Biochemist: The target is the ribosomal silencing factor RsfS from an Armatimonadota bacterium, and its site poses a mixed chemical problem. Greasy and aromatic residues (Trp77, Leu100, Phe103, Trp104) lie among charges of both signs: Arg68, Arg76, Glu70, Glu94. A binder must bury the first without stranding the second. Our binder is a nanobody, and both chains are numbered sequentially as shown. The structures and the binding effects alike are computed, not measured, and could be wrong.

Target: MTTEEKVSVVLQALDERKAQEIRVLDVSERTQLTDRLIICSGTSNIHIRAVVDRILEMMKERGIKGIRCEGYREARWVLIDFGDVVVHVFDPEERAYYRLEEFWTRAPRPAEASLPASQAG
Starting nanobody: QVQLQESGGGLVQAGGSLRLSCAASGSISRRSIVGWYRQAPGKLRELVAAIIFVVLPGYADSVKGRFTISRDNAKNTVYLQMNSLKAEDTAVYYCNARLRDGGKPREYWGQGTQVTVSS

Modelled complex:
């Protein structure tokens, strides 16, 4: 299965389970660990688990096993690693805090990068 | 509360290698971003490398292929292996950990360790 076919299967699972705020990022030129990031939100821990379960089920039906799955039990931020495709399923508060799509898509030049927090007081 | 302590900095010739360590005083949640920043004189602090959720490393373009980040959860330690060092890598290197606990953001910084690359 090609990377694009894997993305298509994941997006279908996300749509079937009504995952929200879906973003697909091409990161092949930013890192050599993966080619596509898929980031989405669920509305509750039960919803997040249902989204993750559907992704895993549909990929398994096509012979694609997840390499790693992290955070499933707490279901506030779940990472599913398929190699060339990585999926992040967040609750909205964790997504707003970590901002992974900005982390991977732009140079790290935050406005306050010149002072460590422990030295600011 | 976690304290971070960097070590392994020093003076090295261009083309050489150093391994930085960041020891945490306690366990850092797997649901975290832990990594290294650096700040050269007269420049803004920049992200060098980070590990997301203990499994997904990422690198700034300027260090990709030369630096490797790793995390040893049993030792509560994060490492930065720096190979093929260049004069441009001269900076103070800071360890950082970001996580949420009980809905509250927690961000920790180390004190920094100096890396100086001579030509």
């Amino acid at each position: 299965m090609t990377t694009e076919e894997k993305v298509s299967v994941v997006l279908q699972a996300l749509d079937e389970r009504k995952a929200q705020e879906i973003r697909v990022l091409d990161v092949s030129e930013r890192t050599q660990l993966t080619d596509r990031l898929i980031i989405c939100s669920g509305t509750s821990n039960i919803h997040i688990r249902a989204v993750v379960d559907r992704i895993l089920e549909m990929m398994k039906e096509r012979g694609i096993k997840g390499i790693r799955c992290e955070g499933y039990r707490e279901a506030r931020w779940v990472l599913i690693d398929f190699g060339d495709v990585v999926v992040h399923v967040f609750d909205p508060e964790e997504r707003a805090y970590y901002r992974l799509e900005e982390f991977w898509t732009r140079a790290p030049r935050p406005a306050e990068a010149s002072l460590p927090a422990s030295q600011a007081g | 509360q976690v304290q971070l302590q960097e070590s392994g900095g020093g003076l090295v010739q261009a083309g050489g290698s150093l391994r930085l360590s960041c020891a945490a005083s306690g366990s850092i949640s797997r649901r975290s971003i832990v990594g290294w920043y650096r700040q050269a004189p007269g420049k803004l602090r920049e992200l060098v490398a980070a590990i997301i959720f203990v499994v997904l490393p990422g690198y700034a373009d300027s260090v990709k292929g030369r630096f490797t980040i790793s995390r040893d959860n049993a030792k509560n330690t994060v490492y930065l292996q720096m190979n093929s060092l260049k004069a441009e890598d001269t900076a103070v290197y800071y360890c950082n950990a970001r996580l949420r606990d009980g809905g509250k953001p927690r961000e920790y910084w180390g004190q920094g360790t100096q890396v100086t690359v001579s030509s």

Biochemist: The first candidate carries S32Y in CDR1 with F53I and G58E in CDR2. How does it fare?

Structural biologist: It is predicted to be harmful, and the model no longer places these residues with confidence. In the parent, Phe53 lies against the target's Glu70, Gly71, Trp77 and Leu79, while Ser32 and Gly58 make only marginal contact. Isoleucine has no aromatic ring to offer Trp77, which may contribute, but three mutations arrive together.

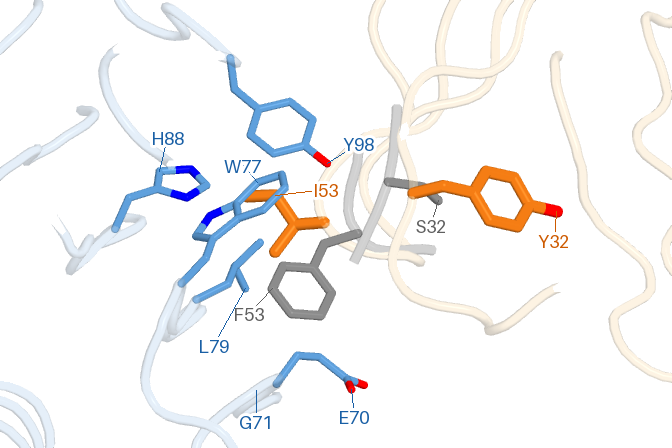
The mutations F53I and S32Y laid onto the earlier design's pose, old side chains gray, new ones orange, near the target's Glu70, Gly71, Trp77, Leu79, His88 and Tyr98 in blue. Here and below, any dashes link polar atoms that lie close in one sampled model; only those that persist from model to model count as bonds in the text.

Biochemist: Next come F53Y and V55Y in CDR2, with R98I in CDR3.

Structural biologist: A predicted gain, so all three mutations are carried forward. Tyr53 keeps Glu70, Trp77 and Leu79 and adds a hydrogen bond to the backbone of Trp77. Tyr55 bonds to Asp81 and still covers Arg68 and Leu79. Ile98 rests on Tyr97 and Tyr98, which Arg98 only grazed. The likely theme is side chains that bury surface and also satisfy polar groups.

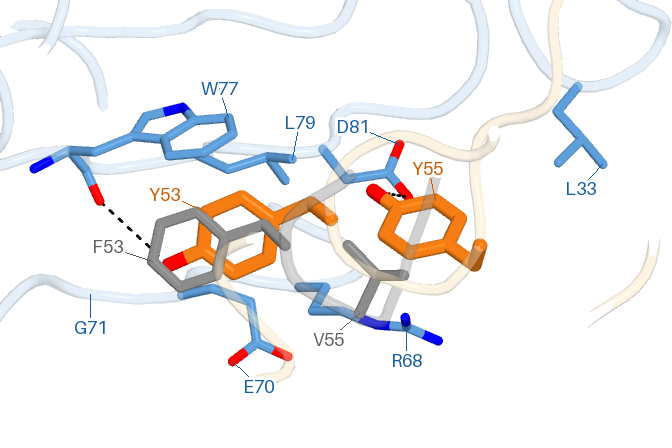
The mutations F53Y and V55Y near the target's Leu33, Arg68, Glu70, Gly71, Trp77, Leu79 and Asp81.

Biochemist: On that new parent, what do R30Y and I33L in CDR1 do, together with P57M in CDR2?

Structural biologist: They make a poorer predicted binder. Arg30 had a salt bridge with Glu70; Tyr30 has no lasting contact. Leu33 keeps Tyr98 but loses Trp77 and Leu100. Met57 retains both of Pro57's contacts, with Thr31 and Leu33. Losing the positive charge opposite Glu70 is a plausible cause, though not an isolated one.

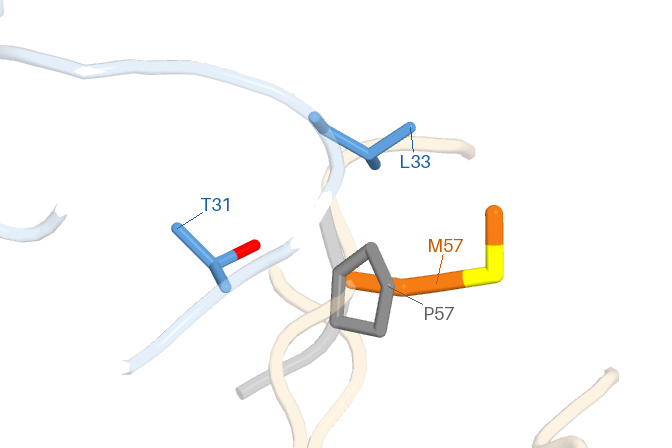
The mutation P57M near the target's Thr31 and Leu33.

Biochemist: Same parent, now with L56I and Y59M around CDR2, and L99Y in CDR3?

Structural biologist: Predicted to be harmful, with no reliable placement for the new residues. Leu56 had covered the target's Leu33, Tyr59 had paired backbone to backbone with Arg30, and Leu99 had grazed Tyr98. These are modest contacts, and they don't explain the loss.

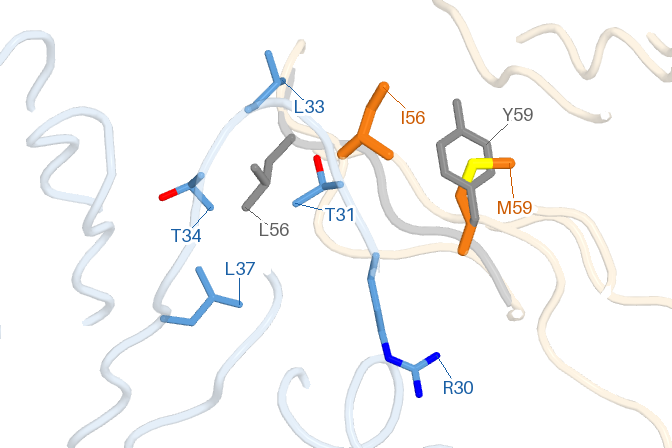
The mutations L56I and Y59M laid onto the earlier design's pose, near the target's Arg30, Thr31, Leu33, Thr34 and Leu37.

Biochemist: And R31E in CDR1, with P57I and G58V in CDR2?

Structural biologist: This is a better predicted binder, and it becomes the parent. Arg31 had a salt bridge with Glu74; Glu31 forms one with Arg76 instead, keeping its place on Trp77 and its backbone hydrogen bond to Tyr98. Val58 now covers Trp104, while Ile57 repeats Pro57's contacts. An acid beside Arg76 makes sense by charge, but the gain belongs to the set.

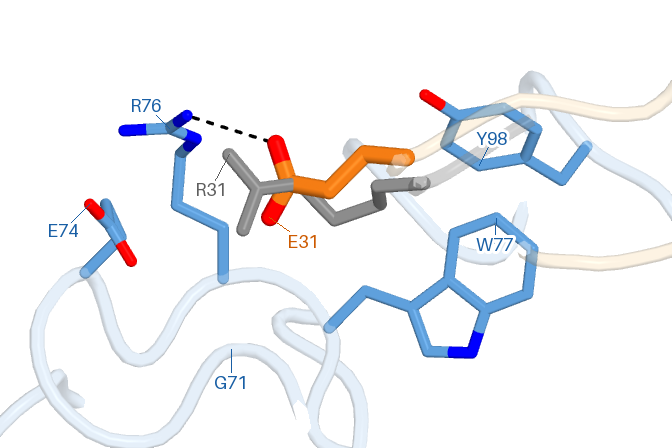
The mutation R31E near the target's Gly71, Glu74, Arg76, Trp77 and Tyr98.

Biochemist: Now E31R, Y55V and I57P, all on that parent.

Structural biologist: A predicted loss, and the whole pose shifts. Arg31 moves onto Glu70, Trp77 and Leu79, ground that Tyr53 had shared, and Tyr53 turns up against Leu37 and His88. Val55 reaches Thr31 and Leu33 in place of Arg68 and Glu70, and Pro57 is left with glancing contact. Arginine's attraction to Glu70 may help draw the loop away.

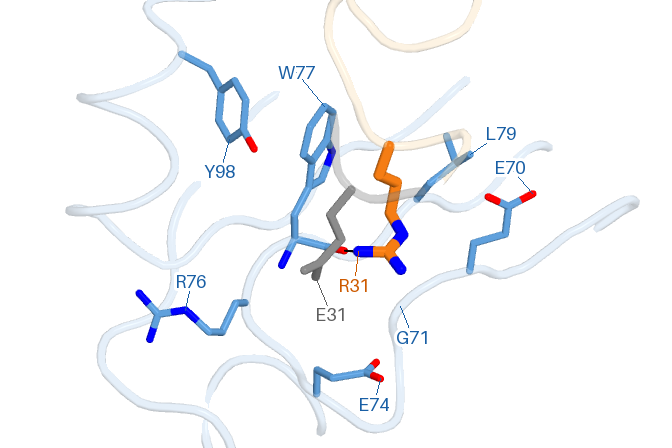
The mutation E31R near the target's Glu70, Gly71, Glu74, Arg76, Trp77, Leu79 and Tyr98.

Biochemist: Back on the parent: I57L in CDR2, with N96F and E107Y in CDR3?

Structural biologist: A large predicted loss, with the interface no longer confidently modelled. Asn96 had no lasting contact and Ile57 sat on Leu33. Glu107, however, had salt bridges with the target's Arg99 and Arg109, and tyrosine has no charge to replace them. That is a reasonable suspect, not a proven one.

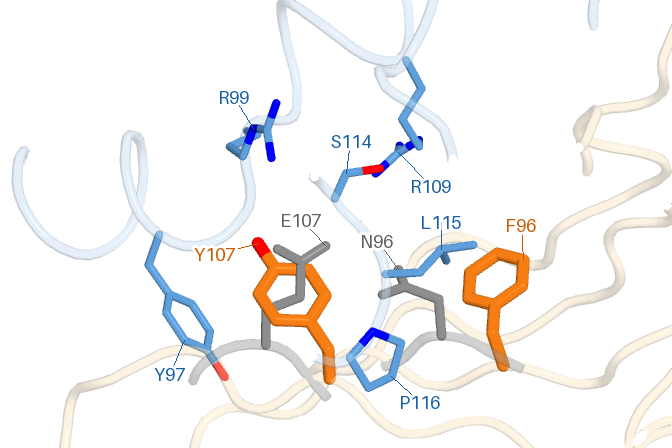
The mutations E107Y and N96F near the target's Tyr97, Arg99, Arg109, Ser114, Leu115 and Pro116.

Biochemist: I52T in CDR2, with R100Y and P105I in CDR3?

Structural biologist: Predicted to be very harmful; confidence in the pose disappears. Ile52 had filled a pocket of Trp77, Leu100, Phe103 and Trp104, Arg100 had paired with Glu94, and Pro105 had covered Glu94, Tyr97 and Tyr98. Threonine is smaller and more polar than isoleucine, a poor match for those greasy neighbours, though the other two mutations could matter as much.

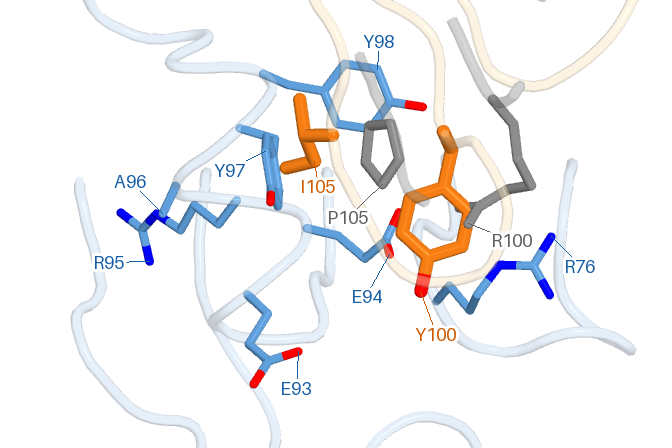
The mutations R100Y and P105I laid onto the earlier design's pose, near the target's Arg76, Glu93, Glu94, Arg95, Ala96, Tyr97 and Tyr98.

Biochemist: Three CDR2 mutations next: Y55V, L56D and V58I.

Structural biologist: Another large predicted loss without a dependable pose. Tyr55 had bonded to Glu70, Val58 had covered Trp104, and Leu56 had lightly touched Leu33, Thr34, Leu37 and His88. Aspartate puts a charge in that mostly greasy spot, which probably hurts.

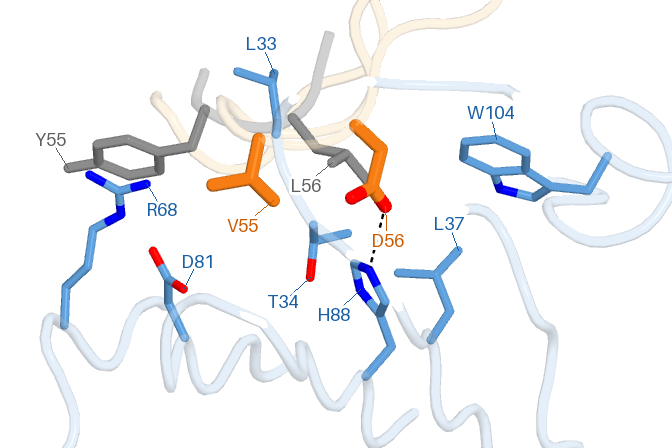
The mutations Y55V and L56D near the target's Leu33, Thr34, Leu37, Arg68, Asp81, His88 and Trp104.

Biochemist: In CDR3 alone, L99M and P105L?

Structural biologist: Together they are predicted to be harmless, with no real change, so the parent stays. Leu105 keeps Glu94, Tyr97 and Tyr98 and adds Glu93; Met99 just grazes Tyr98. Against that, Glu31 loses its salt bridge with Arg76. Gains and losses may simply offset.

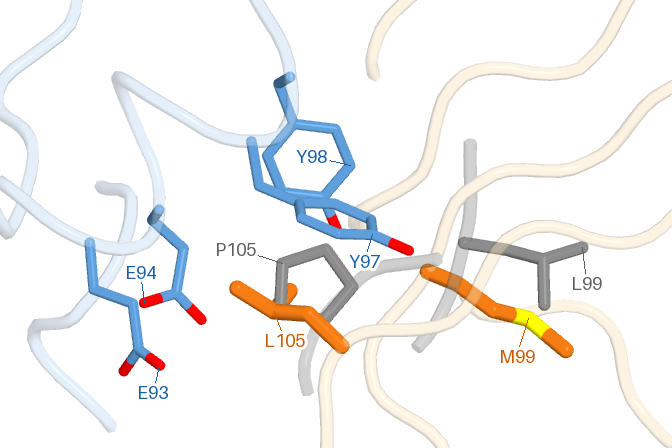
The mutations P105L and L99M near the target's Glu93, Glu94, Tyr97 and Tyr98.

Biochemist: P105L again, this time with S29P in CDR1 and I57T in CDR2?

Structural biologist: Predicted to be helpful, and all three are carried forward. Leu105 makes the same broad contact, and the Glu31–Arg76 salt bridge is again lost. Residue 29 has no lasting contact before or after, and Thr57 touches the target less than Ile57 did. The contacts don't account for the gain.

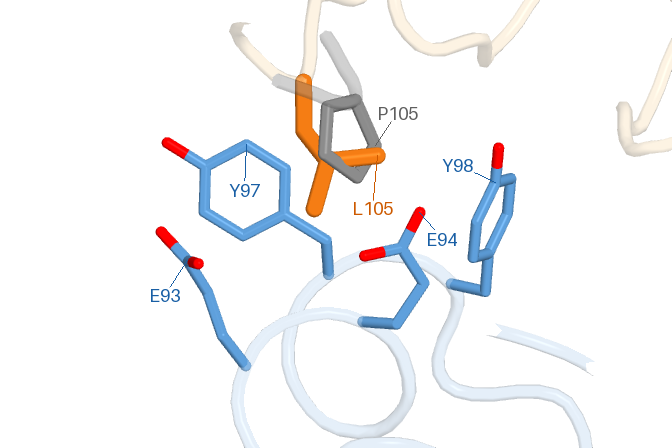
The mutation P105L near the target's Glu93, Glu94, Tyr97 and Tyr98.

Biochemist: From this parent, R30T in CDR1, with L99W and L105R in CDR3.

Structural biologist: A large predicted loss, and no trustworthy pose. Arg30 gives up its salt bridge with Glu70. Arg105 might look attractive beside Glu93 and Glu94, but it replaces a greasy side chain that also covered Tyr97 and Tyr98. Any charge attraction there evidently doesn't rescue the trio.

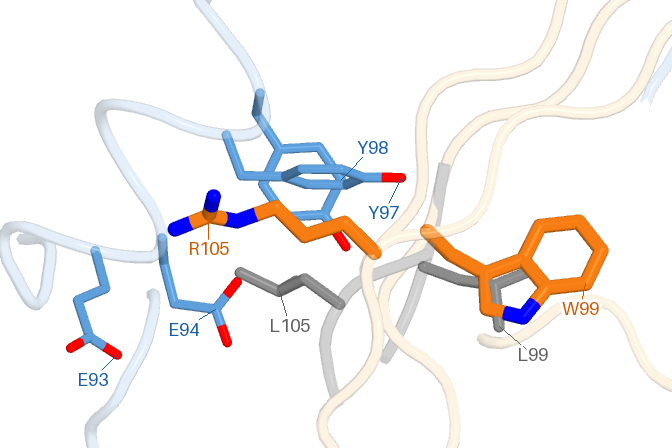
The mutations L105R and L99W near the target's Glu93, Glu94, Tyr97 and Tyr98.

Biochemist: Y55V and V58I in CDR2, with L99M in CDR3?

Structural biologist: Predicted to be neutral, so the parent stands. Val55 still covers Leu79 and touches Arg68, Ile58 keeps Phe103 and Trp104, and Met99 grazes Tyr98 as leucine did. Each swap preserves greasy character, which fits the flat result.

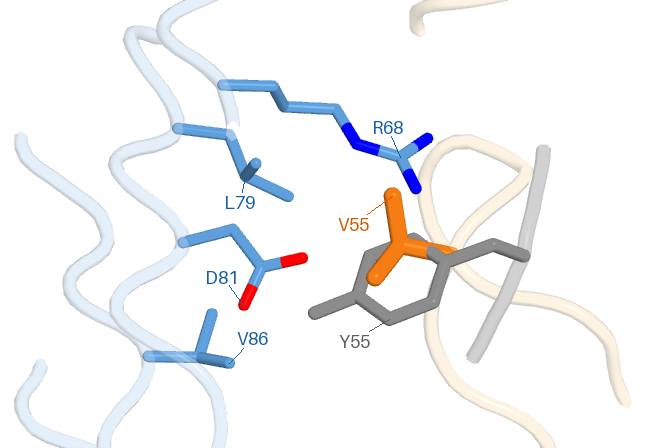
The mutation Y55V near the target's Arg68, Leu79, Asp81 and Val86.

Biochemist: V54G in CDR2, again with L99M?

Structural biologist: A large predicted gain, and both mutations join the parent. Neither Val54 nor Gly54 has a lasting contact, and Met99 matches Leu99. The changes are next door: Tyr53 gains a hydrogen bond to the backbone of Glu70, and Tyr55 one to Asp81, while Leu56 loses Leu37 and Trp104. Small, flexible glycine may let the neighbouring tyrosines settle. L99M was in two neutral sets, which points towards V54G without proving it.

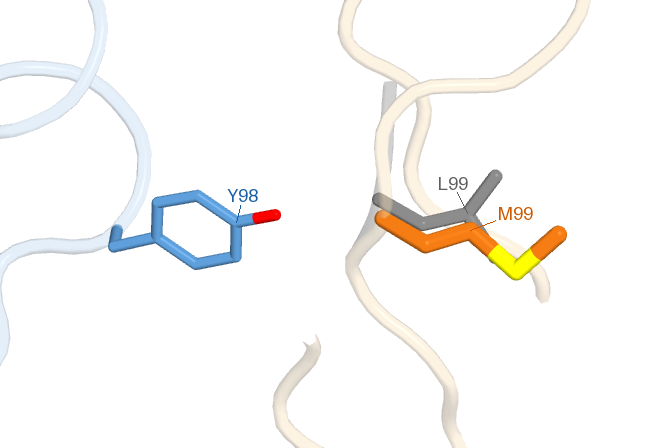
The mutation L99M near the target's Tyr98.

Biochemist: What if both tyrosines become phenylalanine, Y53F and Y55F?

Structural biologist: That is a poorer predicted binder. Phe53 still covers Glu70, Trp77 and Leu79 but loses the hydrogen bonds to the backbones of Glu70 and Trp77. Phe55 keeps Leu79 and loses Arg68 and the bond to Asp81. Since only the hydroxyls are removed, they probably matter, at one position or both.

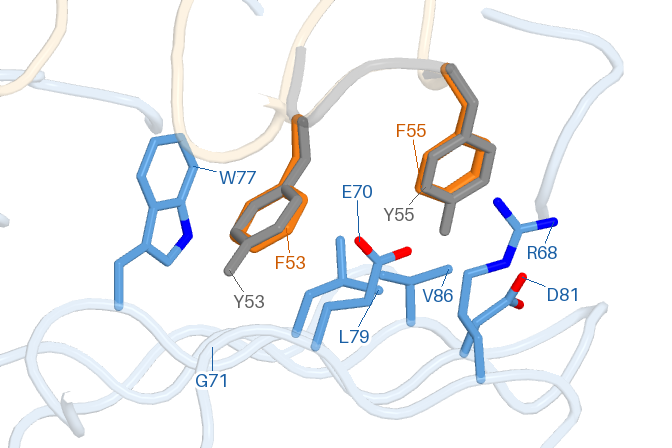
The mutations Y53F and Y55F near the target's Arg68, Glu70, Gly71, Trp77, Leu79, Asp81 and Val86.

Biochemist: E31V in CDR1, with R100Q and L105V in CDR3?

Structural biologist: Predicted to be very harmful, with the pose lost. Glu31 had rested on Trp77, Arg100 had paired with Glu94, and Leu105 had spanned Glu93 to Tyr98. Glutamine cannot keep a salt bridge with Glu94, a likely part of the damage.

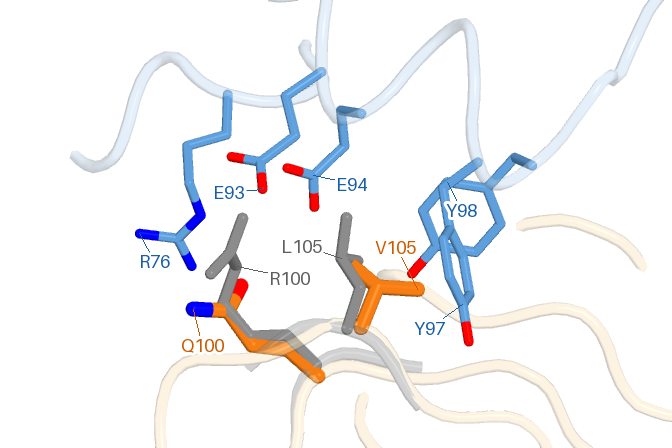
The mutations L105V and R100Q laid onto the earlier design's pose, near the target's Arg76, Glu93, Glu94, Tyr97 and Tyr98.

Biochemist: And Y53K with Y55D in CDR2, plus I98T in CDR3?

Structural biologist: A large predicted loss, although many contacts survive. Lys53 keeps Tyr53's packing and its bond to the backbone of Trp77, but not the one to Glu70. Thr98 still meets Tyr97 and Tyr98. Asp55 gains a salt bridge with Arg68 but sits near Glu70, and that like-charge repulsion may cost more than the bridge returns.

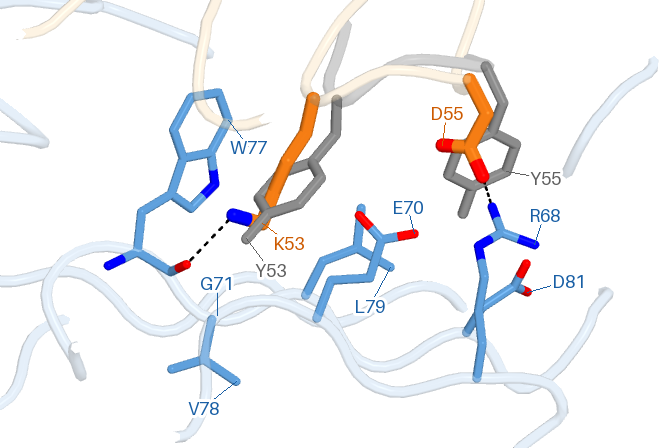
The mutations Y53K and Y55D near the target's Arg68, Glu70, Gly71, Trp77, Val78, Leu79 and Asp81.

Biochemist: Which candidate is best overall, then?

Structural biologist: The one that added V54G and L99M. It is a far better predicted binder than the start, from which it differs by S29P, R31E, F53Y, V54G, V55Y, P57T, G58V, R98I, L99M and P105L.

Final nanobody: QVQLQESGGGLVQAGGSLRLSCAASGSIPRESIVGWYRQAPGKLRELVAAIIYGYLTVYADSVKGRFTISRDNAKNTVYLQMNSLKAEDTAVYYCNAIMRDGGKLREYWGQGTQVTVSS

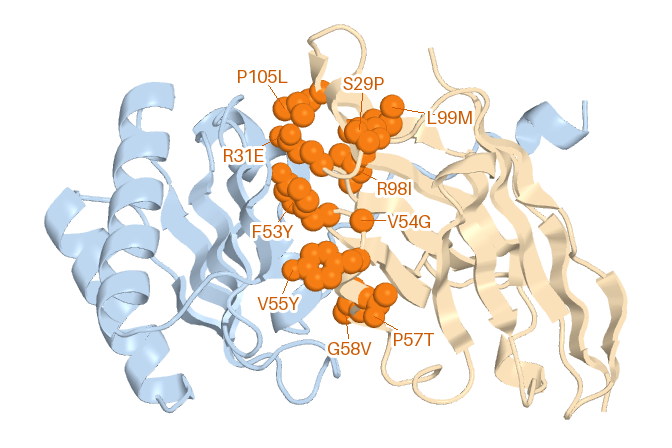
The whole final complex, target pale blue and binder pale orange, with the side chains that differ from the start as orange spheres.

Biochemist: What does this target want from a binder?

Structural biologist: The predictions favor a greasy core with polar edges. Position 52 wants a greasy side chain such as isoleucine for Trp77, Leu100, Phe103 and Trp104, and valine or isoleucine at 58 extends that cover. Position 53 favors tyrosine, which covers Trp77 and also hydrogen-bonds. Tyrosine suits 55 too, but less strictly, since valine was neutral in one set and part of losing sets elsewhere. In CDR3, isoleucine at 98 and leucine at 105 suit Tyr97 and Tyr98.

Biochemist: And the charges?

Structural biologist: Arginine is favored at 30 for Glu70 and at 100 for Glu94. Glutamate at 31 looks better than arginine or valine, even though its salt bridge with Arg76 doesn't last.

Biochemist: What should a designer avoid?

Structural biologist: The predictions disfavor acids at 55, 56 and 58, arginine at 105, and bulky aromatics at 99, where methionine is tolerated. Position 57 is hard to read: threonine and isoleucine came with gains, while methionine and leucine came with losses despite similar size. Nearly all these mutations were made in groups, so each lesson is a lead to test singly.